# Interface edits in a minibinder against a Methylophaga SRPBCC domain-containing protein

The target was an SRPBCC domain-containing protein from Methylophaga.

Target sequence: MERIMAERELEELEIIRRISASPEAVYKAWTEPELMKQWLAPDPNIVIYVENDPNPGGLLHIEMKSPDGTQHFIDGKYQKLTPHSFIAKSWKYSGPVDIIQDIETLLEINFTAVDPGCTDLKLTQSRLKTKEACDAYEADWPSCLDKLQNIFLH

Starting binder sequence: DDDEEWERDVFTFRRKFAVRRIEAERGIDLDVDRETAEELARRYFPEFLEQLREAARRARSGKEKSQARQALYRRYGEAIVDELEARRRAAQ

All structures and outcomes below were computed from predicted models of the interface, not measured.

(1) The binder edits Arg21Glu/Gly62Pro were expected to hurt greatly relative to the starting design, the initial reference. In helix 1, binder Arg21 had lain against target Tyr49 and formed a salt bridge with target Glu63; in helix 3, binder Gly62 had grazed target loop residues Gly95, Asp98 and Gln101. The candidate could not be placed reliably. Charge repulsion from the glutamate or backbone strain from the proline may have been responsible.

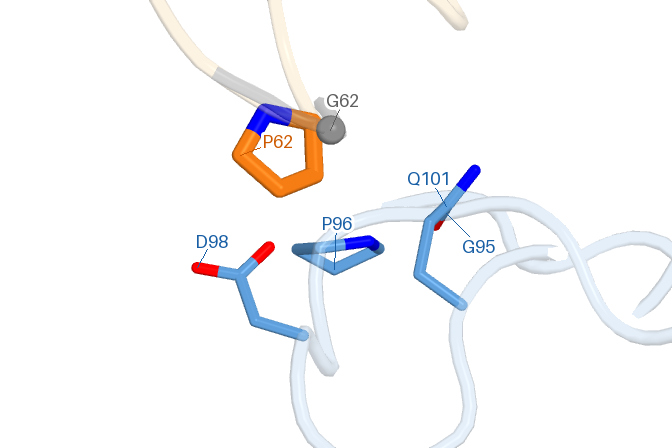
Gly62Pro overlaid on the reference pose near target Gly95, Pro96, Asp98 and Gln101, with the old residue gray, the new orange and the target blue. The close-ups each come from a single predicted structure, whose polar contacts are dashed; a bond that most other predictions lack is treated as absent in the text.

(2) Arg21Met/Gln70Thr was expected to hurt. Binder Gln70, in helix 3, had rested on Phe73 in a target strand. The new binding geometry was uncertain, but methionine cannot form the salt bridge to target Glu63, and the shorter threonine might not have reached the aromatic ring.

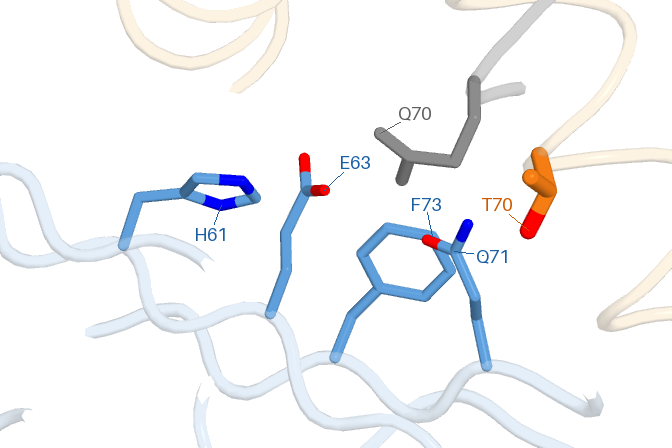
Gln70Thr with target His61, Glu63, Gln71 and Phe73.

(3) Ala24Glu/Arg34Asp was expected to help, and this candidate became the reference. Neither position, in helices 1 and 2 respectively, made stable contact with the target before or after. The edits made the binder more negatively charged, but direct contacts did not explain the gain.

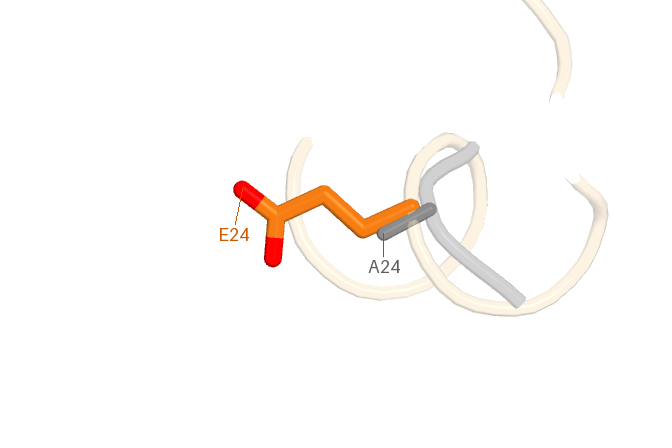
Ala24Glu, with no target residue close enough to be drawn.

(4) For Phe17Tyr/Lys65Ser, the expected harm was large. Binder Phe17, in helix 1, had packed against target Glu51, while binder Lys65, in helix 3, had paired with target Asp102. No dependable model of the complex emerged. Serine lacks the charge for that pairing, and the tyrosine hydroxyl may have been hard to accommodate; the two effects could not be separated.

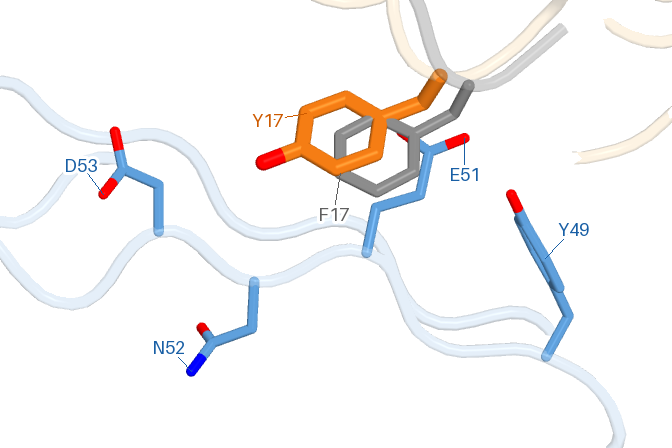
Phe17Tyr with target Tyr49, Glu51, Asn52 and Asp53.

(5) Val10Leu/Ala37Leu was expected to help, and both edits were carried into the reference. In helix 1, binder Val10 had only brushed target Leu59, whereas leucine packed against target Leu59 and Asp75. Binder position 37, in helix 2, had no lasting contact with either side chain. The longer reach at position 10 was a plausible source of the gain, although that edit was not tested alone.

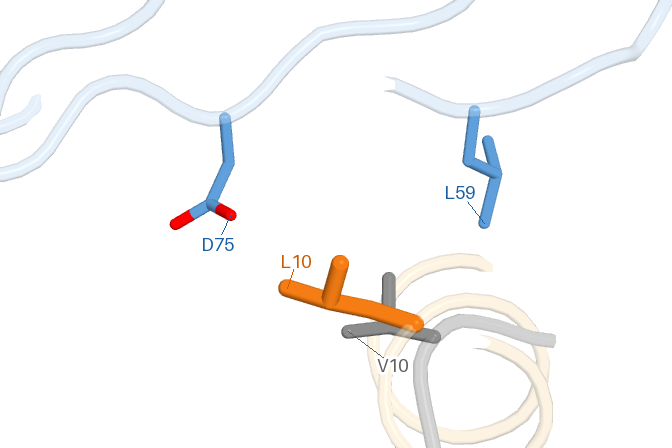
Val10Leu with target Leu59 and Asp75.

(6) The candidate carrying Trp6Ile/Arg21Tyr was expected to hurt binding severely. Binder Trp6, early in helix 1, had covered target Leu59, Asp75, Gly76 and Lys77. Although the candidate's position was unresolved, isoleucine probably could not replace the broad, flat indole ring, and tyrosine offered no positive charge to target Glu63.

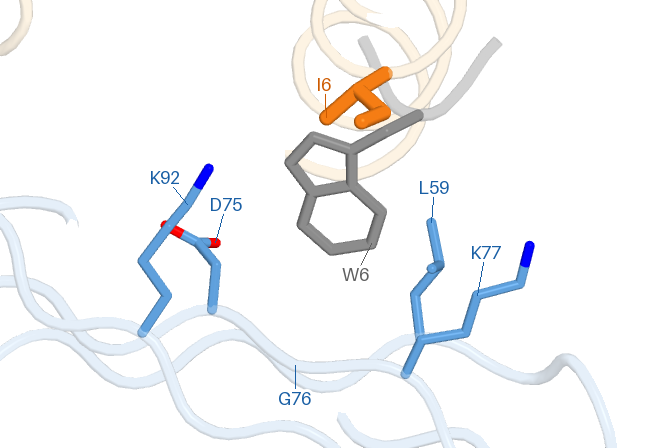
Trp6Ile with target Leu59, Asp75, Gly76, Lys77 and Lys92.

(7) Phe17Asp/Lys63Tyr was expected to hurt substantially. Binder Asp17 hydrogen-bonded to target Tyr49 but put a negative charge beside target Glu51, where phenylalanine had packed. In helix 3, binder Tyr63 touched target Thr70, Gln71, Gly95 and Pro96 and hydrogen-bonded to the target Gln71 backbone, but lacked the lysine's backbone hydrogen bond to target Gly95. Binder Gly62 also lost a hydrogen bond to target Asp98, and binder Ser66 its contact with target Gly95. Repulsion and a disturbed fit at the loop apparently outweighed the new contacts.

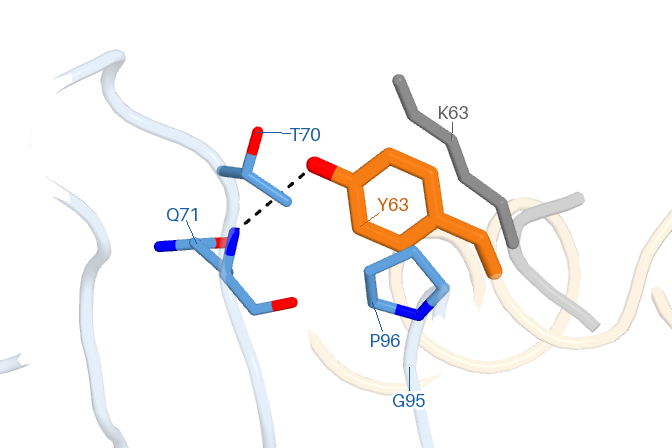
Lys63Tyr with target Thr70, Gln71, Gly95 and Pro96.

(8) At the same positions, Phe17Met/Lys63Glu was expected to hurt. Binder Met17 lay against target Tyr49 and His61 instead of Glu51. Binder Glu63 kept the backbone hydrogen bond to target Gly95 and the contact with target Pro96, so neither required lysine. The cost may have come from losing the aromatic ring or from reversing a charge near an acidic target loop.

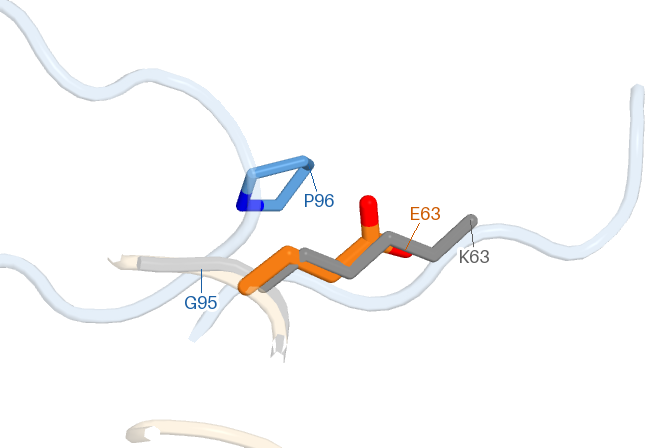
Lys63Glu with target Gly95 and Pro96.

(9) Arg14Lys/Arg21Phe was expected to hurt greatly. Binder Arg14, in helix 1, had packed against and hydrogen-bonded to target His61, and both arginines had formed salt bridges with target Glu63. The complex could not be modelled with confidence. Lysine retains the charge but may not have reproduced the several interactions of arginine's flat guanidinium group, while phenylalanine removed the second charge altogether.

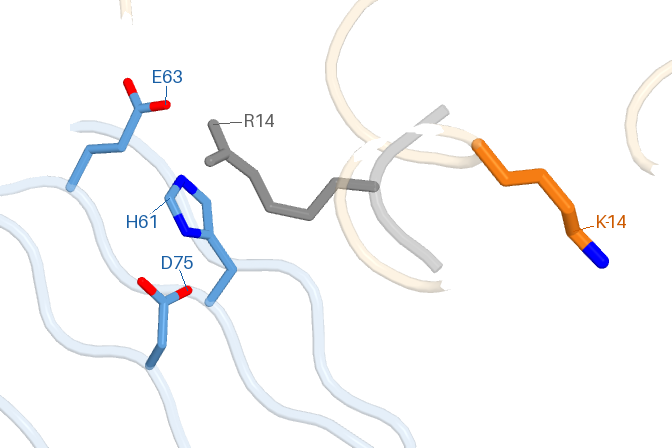
Arg14Lys overlaid on the reference pose, with target His61, Glu63 and Asp75.

(10) With Trp6Phe/Arg21Glu, binding was expected to suffer heavily, and no reliable arrangement was found. Phenylalanine offered a smaller ring to the target patch around Gly76, and glutamate would have faced a like charge at target Glu63. Because Arg21Glu was also present in candidate 1, it may have sufficed for both losses, leaving tolerance of the smaller ring unknown.

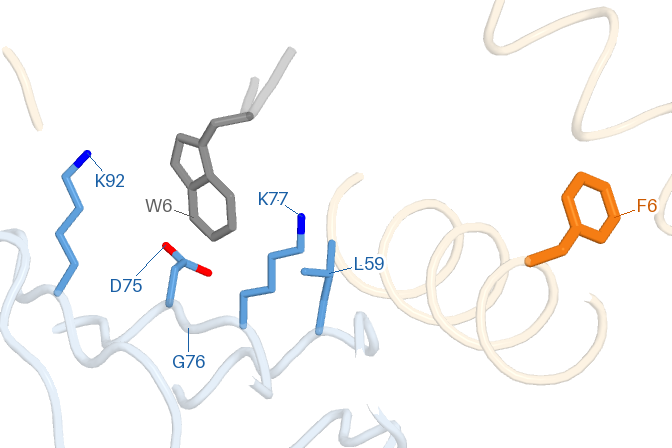
Trp6Phe overlaid on the reference pose, with target Leu59, Asp75, Gly76, Lys77 and Lys92.

(11) Lys63Glu/Lys65Leu was expected to hurt severely, and the binder's placement was uncertain. Glutamate at binder position 63 had preserved the loop contacts in candidate 8, which suggested a role here for losing the salt bridge from binder Lys65 to target Asp102. Removing two positive charges near the acidic loop could also have had a joint effect.

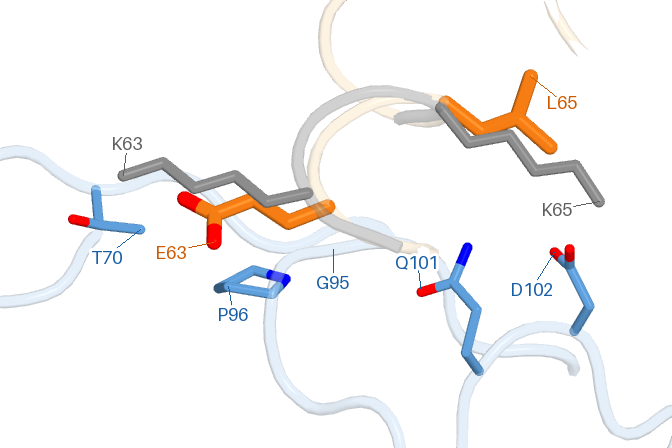
Lys63Glu/Lys65Leu overlaid on the reference pose, with target Thr70, Gly95, Pro96, Gln101 and Asp102.

(12) Lys16Arg/Arg21Ser was expected to hurt. Binder position 16, in helix 1, had no stable target contact before or after, while binder Ser21 lost the salt bridge to target Glu63 and gained nothing in its place. Since the accompanying edit was conservative, this was the clearest suggestion that binder Arg21 contributed in its own right.

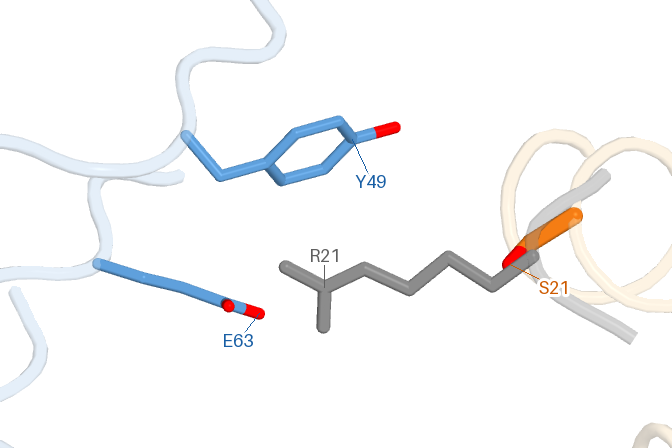
Arg21Ser with target Tyr49 and Glu63.

(13) For Arg14Tyr/Arg20Leu, the expected harm was large. Binder Arg20, in helix 1, had made no persistent target contact, whereas binder Arg14 had engaged target His61 and Glu63. The candidate yielded no trustworthy binding geometry, but placing a neutral, bulky ring at position 14 seemed the likelier cause.

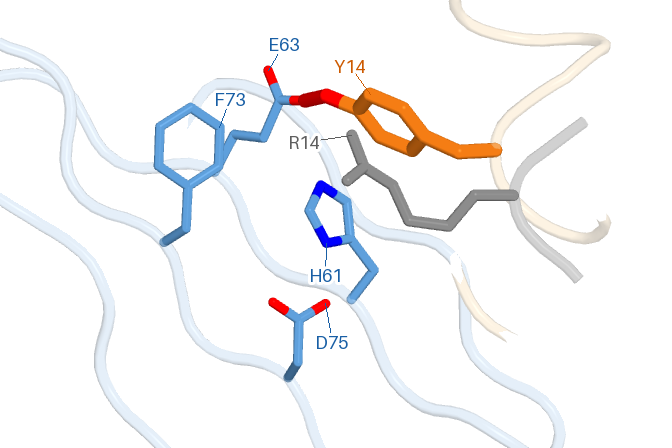
Arg14Tyr with target His61, Glu63, Phe73 and Asp75.

(14) Asp9Pro/Phe13Tyr was expected to hurt substantially. In the reference, binder Asp9 lightly touched target Leu59 and Lys77, and binder Phe13 sat against target Glu51, Leu59 and Leu60. The new complex was unresolved. Proline, which lacks a backbone amide hydrogen, may have disrupted helix 1, and the added hydroxyl may have suited the partly nonpolar site poorly.

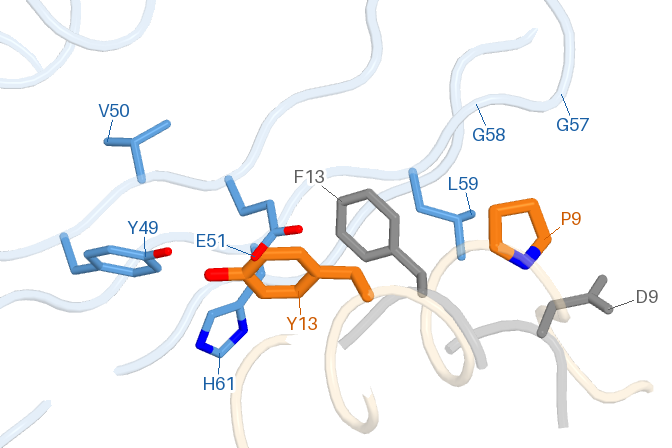
Asp9Pro/Phe13Tyr overlaid on the reference pose, with target residues including Tyr49, Glu51, Leu59 and His61.

(15) The edits Asp9Arg/Gln70Lys were expected to hurt greatly, and left the binding mode in doubt. Arginine would have put a positive charge near target Lys77, the salt-bridge partner of binder Asp9 in the starting design. Lysine added a charge where neutral glutamine had met target Phe73. Either change could have been unfavorable.

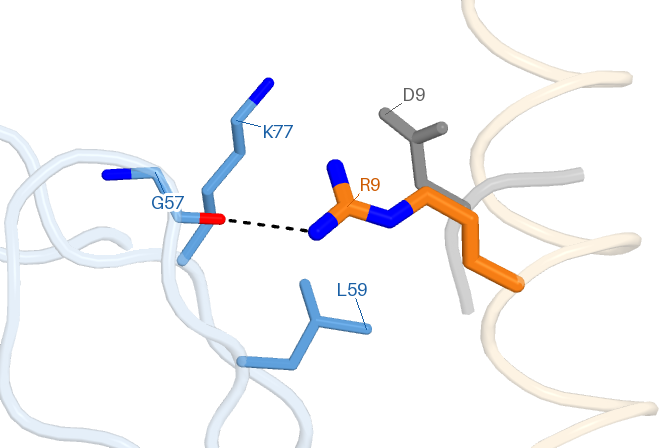
Asp9Arg with target Gly57, Leu59 and Lys77.

(16) Arg15Met/Asp82Glu was expected to help greatly, and this candidate became the reference. Neither position, in helices 1 and 3 respectively, steadily touched the target before or after, but contacts shifted elsewhere. Binder Arg14 gained packing and a salt bridge with target Glu51, binder Ser66 moved from target Gly95 to Phe73, and binder Gly62 lost its backbone hydrogen bond to target Asp98. The benefit was presumably indirect, perhaps through the seating of the helices, and could not be assigned to either edit.

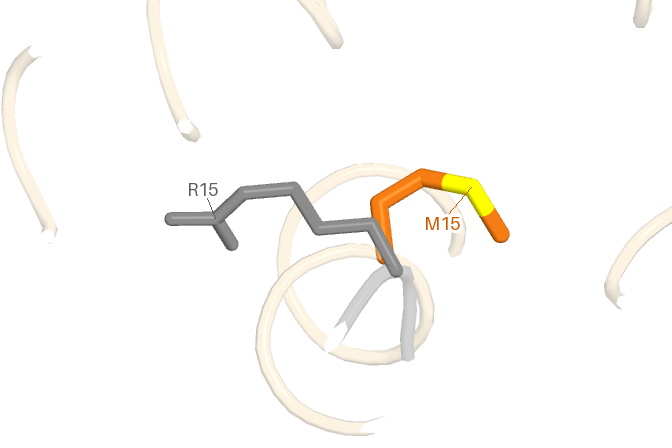
Arg15Met, with no target residue close enough to be drawn.

(17) Arg14Asp/Arg21Met was expected to hurt severely. Between them, the two binder arginines had formed salt bridges with target Glu51 and Glu63 and touched target Tyr49 and His61. The candidate could not be positioned reliably. Removing both positive charges and adding a carboxylate probably turned attraction to this acidic patch into repulsion.

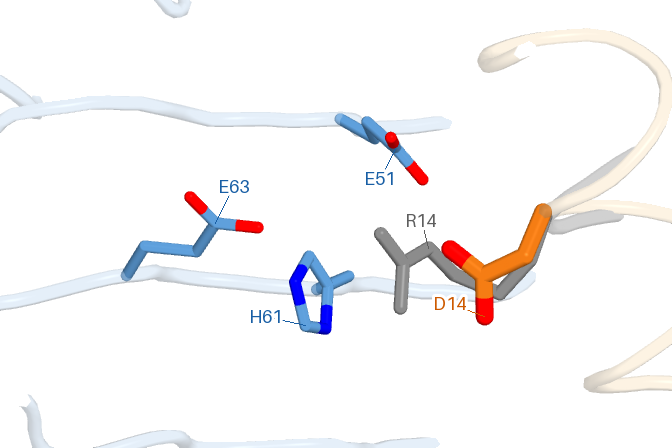
Arg14Asp overlaid on the reference pose, with target Glu51, His61 and Glu63.

(18) With Arg21Tyr/Gln70Ile, binding was expected to suffer heavily, and the modelled placement was unreliable. Tyrosine could not keep the salt bridge to target Glu63, and the β-branched isoleucine may have fitted target Phe73 less well than glutamine. As in candidate 2, the contributions of these two positions could not be separated.

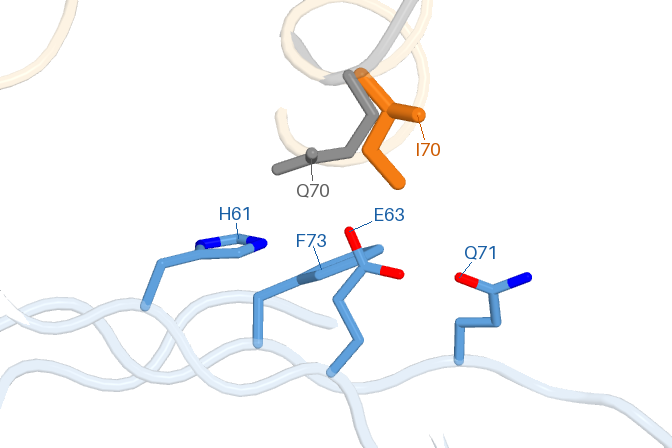
Gln70Ile overlaid on the reference pose, with target His61, Glu63, Gln71 and Phe73.

The best design was candidate 16, which carried Val10Leu/Arg15Met/Ala24Glu/Arg34Asp/Ala37Leu/Asp82Glu. Together these edits were expected to help greatly relative to the starting design, and the interface was predicted with confidence.

Final binder sequence: DDDEEWERDLFTFRMKFAVRRIEEERGIDLDVDDETLEELARRYFPEFLEQLREAARRARSGKEKSQARQALYRRYGEAIVEELEARRRAAQ

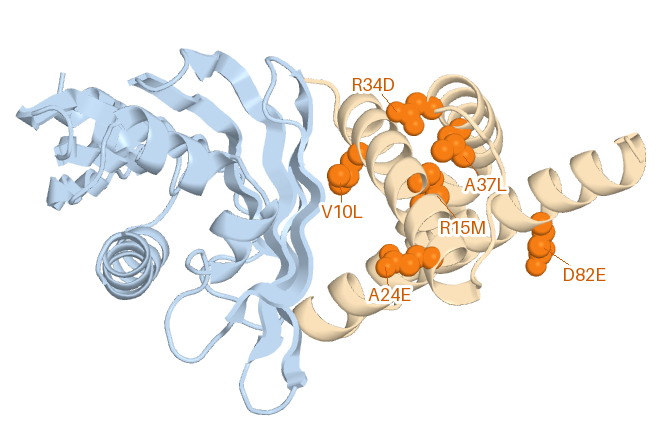
The final complex, with the target pale blue, the binder pale orange and side chains that differ from the start as orange spheres.

The predictions favored a binder whose helix 1 met the target's strands with large nonpolar side chains and complementary charges. Binder Trp6 and Leu10 covered target Leu59 and Asp75, binder Phe13 lay on target Glu51, Asn52, Leu59 and Leu60, and binder Phe17 also met target Glu51. Binder Arg14 and Arg21 shared target Glu63, with Arg14 also reaching target Glu51 and His61, while binder Asp9 paired with target Lys77. In helix 3, the favored arrangement had a backbone hydrogen bond from binder position 63 to target Gly95, a positive binder Lys65 opposite target Asp102, and neutral binder Ser66 and Gln70 against target Phe73.

Because edits came in pairs, preferences at single positions remained inferences. The predictions disfavored candidates that replaced either interface arginine, binder Lys65, binder Gln70 or the contacting aromatic residues, brought like charges together, or put proline in a helix. They favored keeping those interface residues, with a slightly larger aliphatic side chain at binder position 10 and the remaining changes at positions without stable target contact.